# Substitutions in an antibody Fv modelled against an archaeal GTP-dependent dephospho-CoA kinase

Target sequence: MISVGDVVTARLLEAGRQPDVAAIDGRTEREPIDDEIDAILDGLTGRRVRVENESATLSESLLTAIRDGVHGETDDPVTISVDGEEDLAALPAIVLAETGSSVVYGQPGEGMVHVAVDDAVTATARDLLARFDGDTDAALAILDADGPD

Starting Fv: VH: DVQLQESGPSLVKPSQTLSLTCSVTGDSLRIFQLSWIRKFPGNRLEYMGFVHLVGQASYNPSLKSRISITRDTSKNQYYLDLNSVTTEDTATYYCANSKFDYWGQGTLVTVSA VL: DIVLTQSPATLSVTPGNSVSLSCRASQSVSSYLHWYQQKSHESPRLLIKYVSTLESGIPSRFSGSGSGTDFTLSINSVETEDFGMYFCQQVDVSPVTFGGGTKLEIK

The site on the kinase included a strand region and turn from Tyr105 to Val115, helical residues such as Asp87, Leu88 and Leu91, and a patch around Val7 and Ile37. Residues labelled VH or VL belong to the antibody, and all others to the target. Numbering is sequential along each chain.

All structures and binding outcomes were computed, not measured. Each candidate was built from and compared with the current lead, initially the starting Fv.

## VH Phe32 to Tyr and VL Val96 to Tyr

The modelled interaction became far weaker. VH Phe32 had rested against Asp87 and Leu88, and VL Val96 against Gly109. The candidate could not be placed reliably on the target, so the effects of the added hydroxyl and the added ring were unknown. Both were discarded.

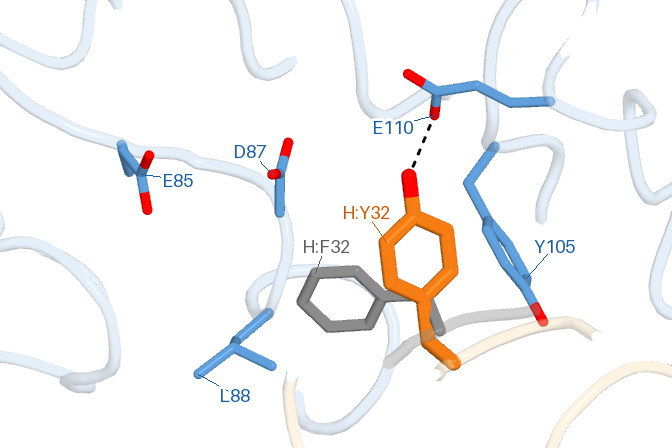
VH Phe32 to Tyr near Asp87 and Leu88, with the old side chain gray, the new one orange and target residues blue. In every panel, a dashed line is a polar contact in that particular model; a bond that most other predictions lack is treated as absent in the text.

## VL Lys49 to Arg

This substitution left the modelled interaction essentially unchanged. Neither residue made a persistent target contact at this framework position, which probably explained the indifference. Lysine was retained.

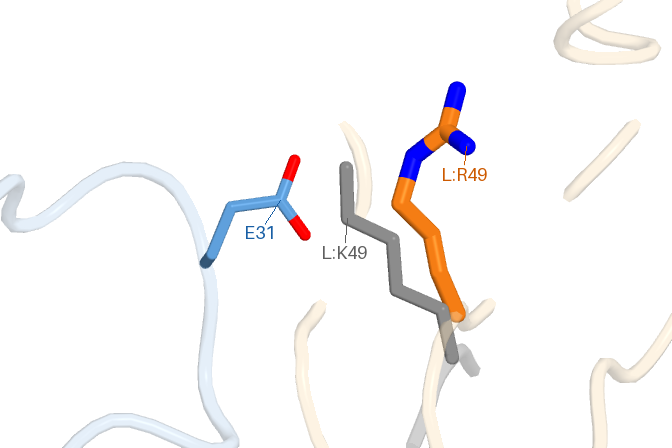
VL Lys49 to Arg, shown with Glu31.

## VH Leu29 to Val and VH His52 to Phe

The pair strengthened the modelled interaction greatly and became the current lead. VH His52 had hydrogen-bonded to Tyr105 and lain against it and Val113. Phenylalanine gave up the bond but covered Tyr105, Gly106, Glu110, Gly111 and Val113, while nearby VH Val54 gained a backbone hydrogen bond to Tyr105.

Glycines leave backbone exposed, offering a surface that can suit a flat ring. Since VH Val29 lost the leucine's contact with Phe132, the ring was the likelier source of the gain, although neither substitution was tested alone.

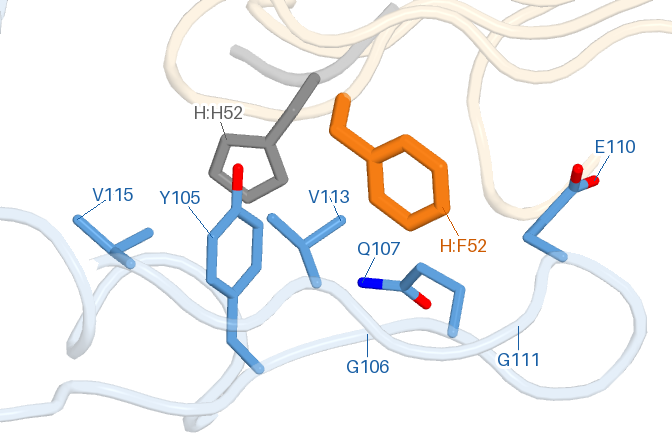
VH His52 to Phe among Tyr105, Gly106, Glu110, Gly111 and Val113.

## VH Val54 to Leu and VL Asp92 to Leu

A stronger modelled interaction followed, and both substitutions entered the current lead. VH Leu54 preserved the packing and backbone hydrogen bond with Tyr105, exchanging contact with Val121 for Ile94. VL Asp92, originally paired with Arg11, by now only grazed Gly109, whereas leucine reached Val7 and Ile37. Replacing a little-used charge with nonpolar contact plausibly helped, but the two contributions were not separated.

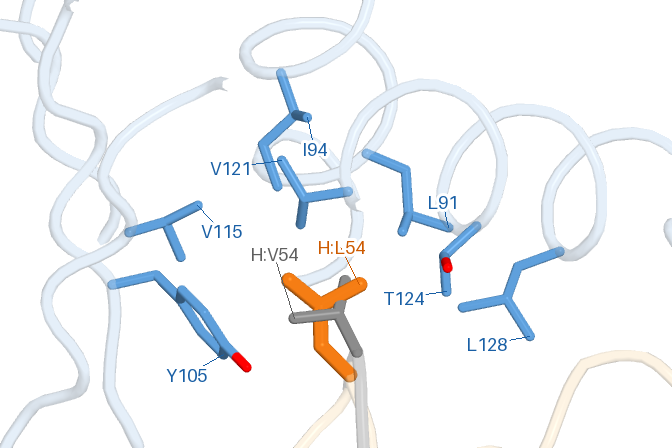
VH Val54 to Leu beside Ile94, Tyr105 and Val121.

## VH Phe50 to Ile

The modelled interaction grew stronger, making this candidate the current lead. Phenylalanine had touched Gln107 and Glu110; isoleucine touched only Glu110. However, VH Phe52 now reached Gln107, and VH Ser35 hydrogen-bonded to Glu110. The smaller side chain apparently allowed its neighbours to fit better.

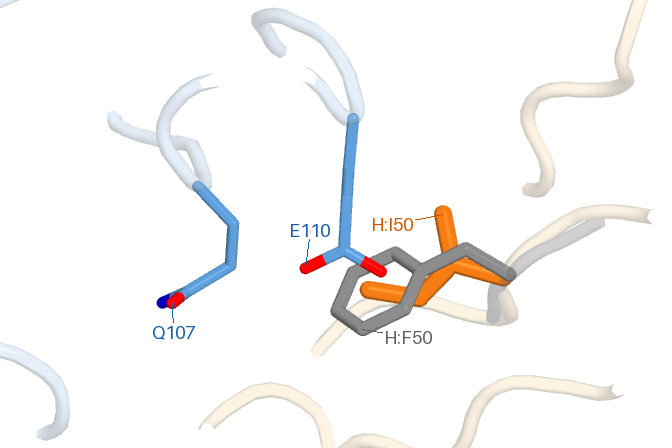
VH Phe50 to Ile beside Gln107 and Glu110.

## VH Phe32 to Tyr and VH Ser35 to Phe

These substitutions weakened the modelled interaction and were dropped. VH Tyr32 lost the phenylalanine's packing against Leu88 and Phe132. VH Phe35 replaced a hydrogen bond to Glu110 with a ring unable to donate one, and VH Phe100 lost contact with that glutamate. Either change could have been responsible.

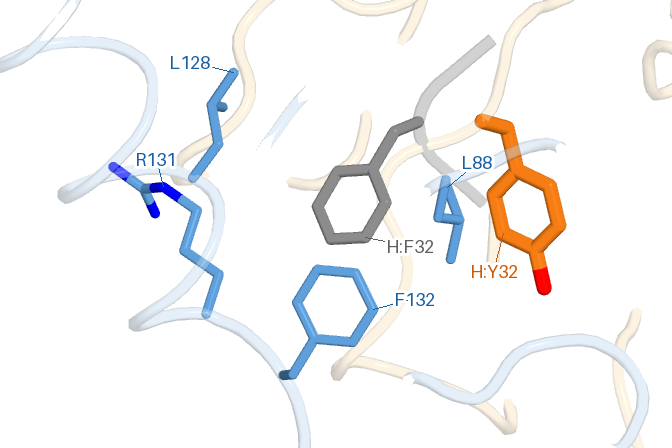
VH Phe32 to Tyr near Leu88 and Phe132.

## VH Arg30 to Met and VL Ser31 to Lys

The modelled interaction held about level, so the current lead stood. VH Met30 touched Ala56 as arginine had, suggesting that the charge was dispensable. VL Lys31 hydrogen-bonded to Asp35 through its backbone and added a salt bridge to Asp38, but VL Ser30 lost its bond to the Glu36 backbone. Salt bridges often yield little because they displace favourably bound water.

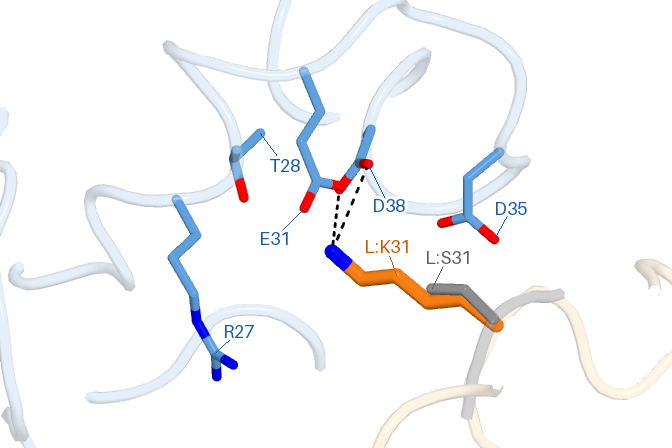
VL Ser31 to Lys near Asp35 and Asp38.

## VH Phe52 to Ile and VL Ser30 to Arg

Here the modelled interaction was much weaker, and neither substitution was kept. No dependable binding arrangement emerged. A branched isoleucine might not have reproduced the ring's broad coverage of the Tyr105 to Val113 region. Equally, arginine might have disrupted the hydrogen bonds that VL Ser30 had made with Asp35 and Glu36.

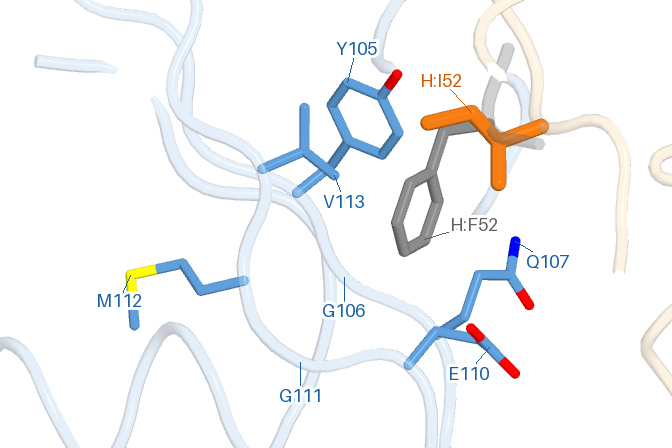
VH Phe52 to Ile beside Tyr105, Gly106, Gln107, Gly111 and Val113.

## VL Leu92 to Tyr and VL Val96 to Ile

The candidate gave a weaker modelled interaction and was set aside. VL Tyr92 kept Ile37 and hydrogen-bonded to Glu36, but lost Val7. VL Ile96 added contact with Glu110 while losing valine's backbone hydrogen bond with Gly109. VH Leu54 and VH Gln56 also lost contacts with Tyr105, suggesting that the extra bulk disturbed the fit across both chains.

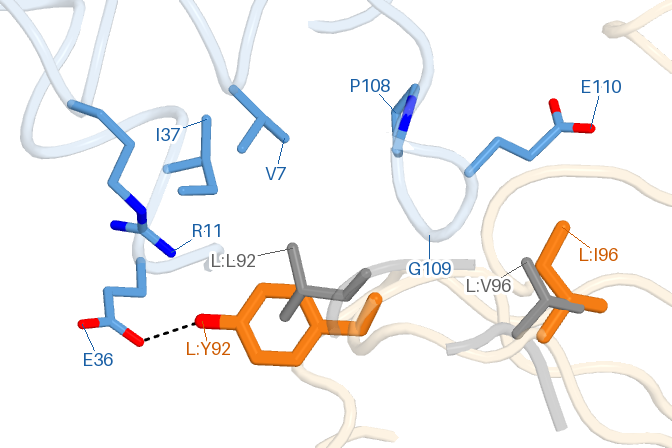
VL Leu92 to Tyr and VL Val96 to Ile with Val7, Glu36, Ile37, Gly109 and Glu110.

## VH Val29 to Thr and VH Phe32 to Arg

Little changed in the modelled interaction, and the current lead remained. VH residue 29 only brushed the target in either form. VH Arg32 maintained contact with Leu88 and Phe132 and added a hydrogen bond to the Ala56 backbone. Its hydrocarbon stem could evidently stand in for the ring, preserving packing that tyrosine had lost.

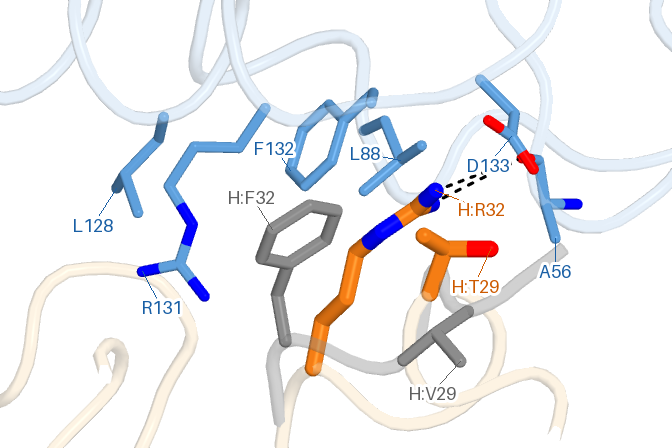
VH Phe32 to Arg and VH Val29 to Thr near Ala56, Leu88, Phe132 and Asp133.

## VH Leu53 to Trp and VL Leu92 to Phe

The modelled interaction was about as strong as before, and both leucines stayed. VH Trp53 met the same Leu88, Leu91 and Tyr105, while VL Phe92 retained Ile37 but lost Val7. The larger rings reached no new partners, which may explain the absence of a gain.

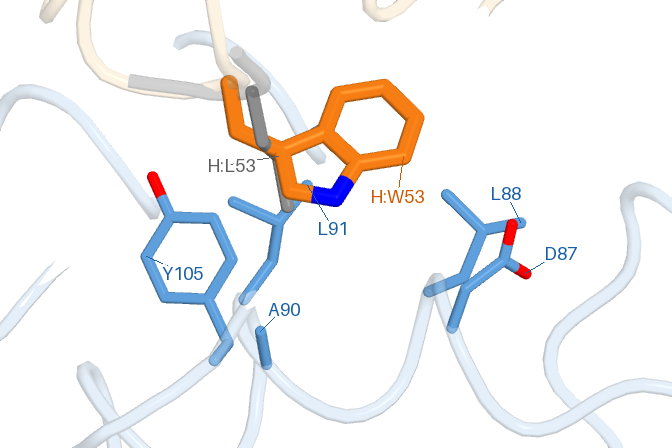
VH Leu53 to Trp against Leu88, Leu91 and Tyr105.

## VH Arg30 to Asn and VH Gln56 to Asp

No clear shift appeared in the modelled interaction, and neither substitution was adopted. VH Asn30 loosened the contact with Ala56. VH Asp56 still lay against Val113 but lacked glutamine's hydrogen bond to Tyr105. Both lost interactions therefore seemed secondary.

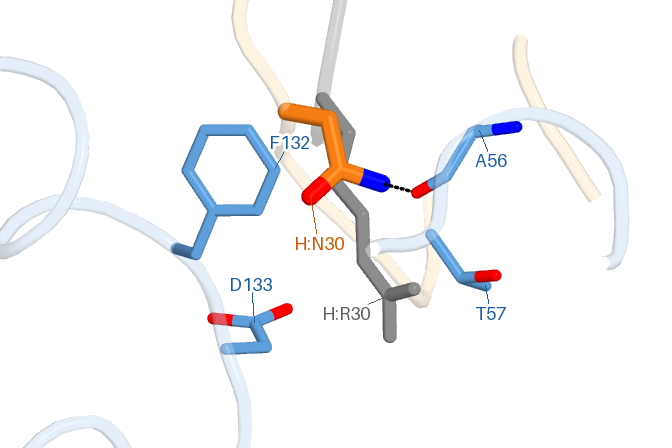
VH Arg30 to Asn near Ala56, Phe132 and Asp133.

## VH Ser35 to Lys and VH Leu53 to Ile

Together these made the modelled interaction weaker, leaving the current lead in place. VH Lys35 replaced serine's hydrogen bond to Glu110 with a salt bridge, and VH Ile53 kept leucine's partners. Elsewhere, VH Leu54 lost its packing on Tyr105 and VH Thr73 its bond to Arg131. Crowding by lysine or altered branching at VH 53 could have outweighed the charge pairing.

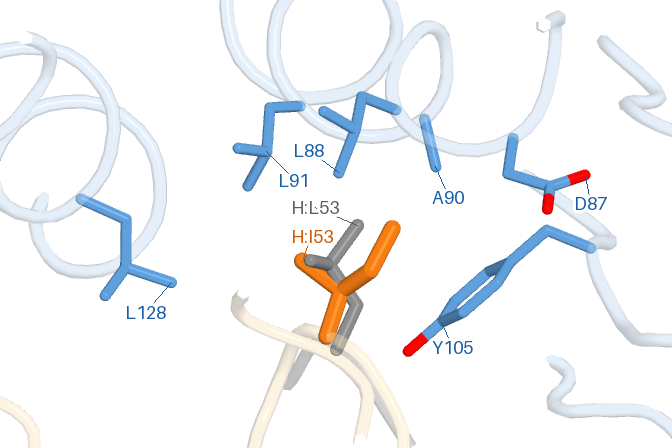
VH Leu53 to Ile beside Leu88, Leu91 and Tyr105.

## VH Gln33 to Met and VH Leu54 to Val

The modelled interaction stayed much the same, so the pair was not carried forward. VH Met33 packed against Asp87 and Gln107, where glutamine had made little contact. VH Val54 kept Ile94 and the backbone bond to Tyr105, trading packing on Tyr105 and Val115 for Val121 and Thr124. Unless methionine masked a loss, either aliphatic residue sufficed, hinting that VL Leu92 had supplied much of the earlier paired gain.

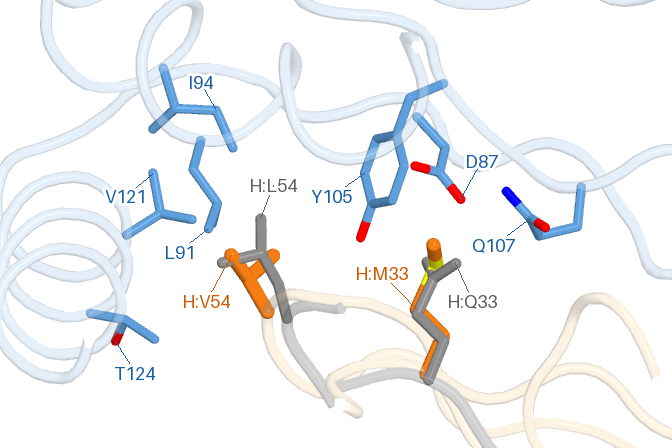
VH Leu54 to Val and VH Gln33 to Met with Asp87, Ile94, Tyr105, Gln107, Val121 and Thr124.

## VH Lys99 to His and VH Phe100 to Ala

The result was a weaker modelled interaction, and both substitutions were rejected. VH Lys99 had formed salt bridges with Glu85 and Asp87; histidine, usually neutral, offered hydrogen bonds instead. VH Ala100 lost the ring's contact with Glu110, and the bond from VH Ser35 to that glutamate also disappeared. Lost charge pairing and lost packing were both plausible causes.

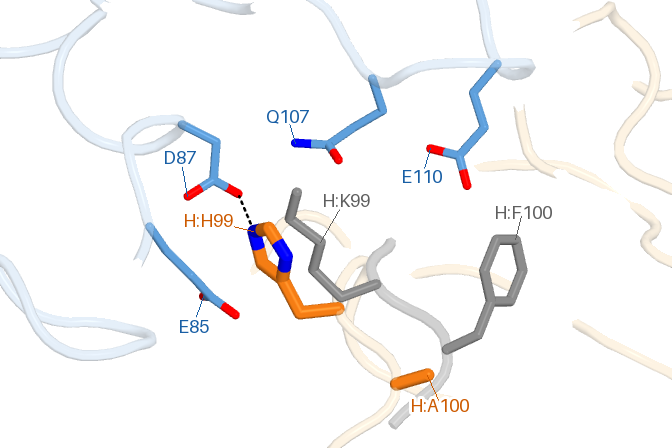
VH Lys99 to His and VH Phe100 to Ala near Glu85, Asp87 and Glu110.

## The resulting design

The best design was the lead obtained with VH Phe50 to Ile, which also carried VH Val29, VH Phe52, VH Leu54 and VL Leu92. Its interface was predicted with confidence, and its modelled interaction was far stronger than that of the starting Fv.

Its sequences were: VH: DVQLQESGPSLVKPSQTLSLTCSVTGDSVRIFQLSWIRKFPGNRLEYMGIVFLLGQASYNPSLKSRISITRDTSKNQYYLDLNSVTTEDTATYYCANSKFDYWGQGTLVTVSA VL: DIVLTQSPATLSVTPGNSVSLSCRASQSVSSYLHWYQQKSHESPRLLIKYVSTLESGIPSRFSGSGSGTDFTLSINSVETEDFGMYFCQQVLVSPVTFGGGTKLEIK

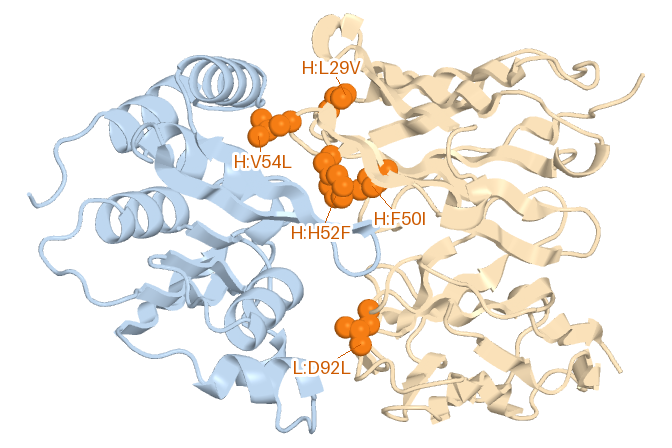
The final complex, with the target pale blue, the Fv pale orange and side chains differing from the start as orange spheres.

## What the predictions favoured

The predictions favoured nonpolar coverage around Tyr105: a flat ring at VH 52, leucine or tryptophan at VH 53 facing Leu88 and Leu91, and leucine or valine at VH 54 facing Ile94. Leucine at VL 92 covered both Val7 and Ile37, while phenylalanine or arginine at VH 32 packed against Leu88 and Phe132.

Around Glu110, isoleucine was preferred to phenylalanine at VH 50, the only gain traced to a single substitution. The best design also retained a small hydrogen-bond donor at VH 35, a ring at VH 100 and a positive charge at VH 99 for Glu85 and Asp87.

The changes to avoid were larger residues at VH 35 or VL 96, tyrosine at VH 32, and loss of the VH 52 ring or VH 99 charge, though each was tested only alongside another substitution. Candidates that added salt bridges brought no predicted gain.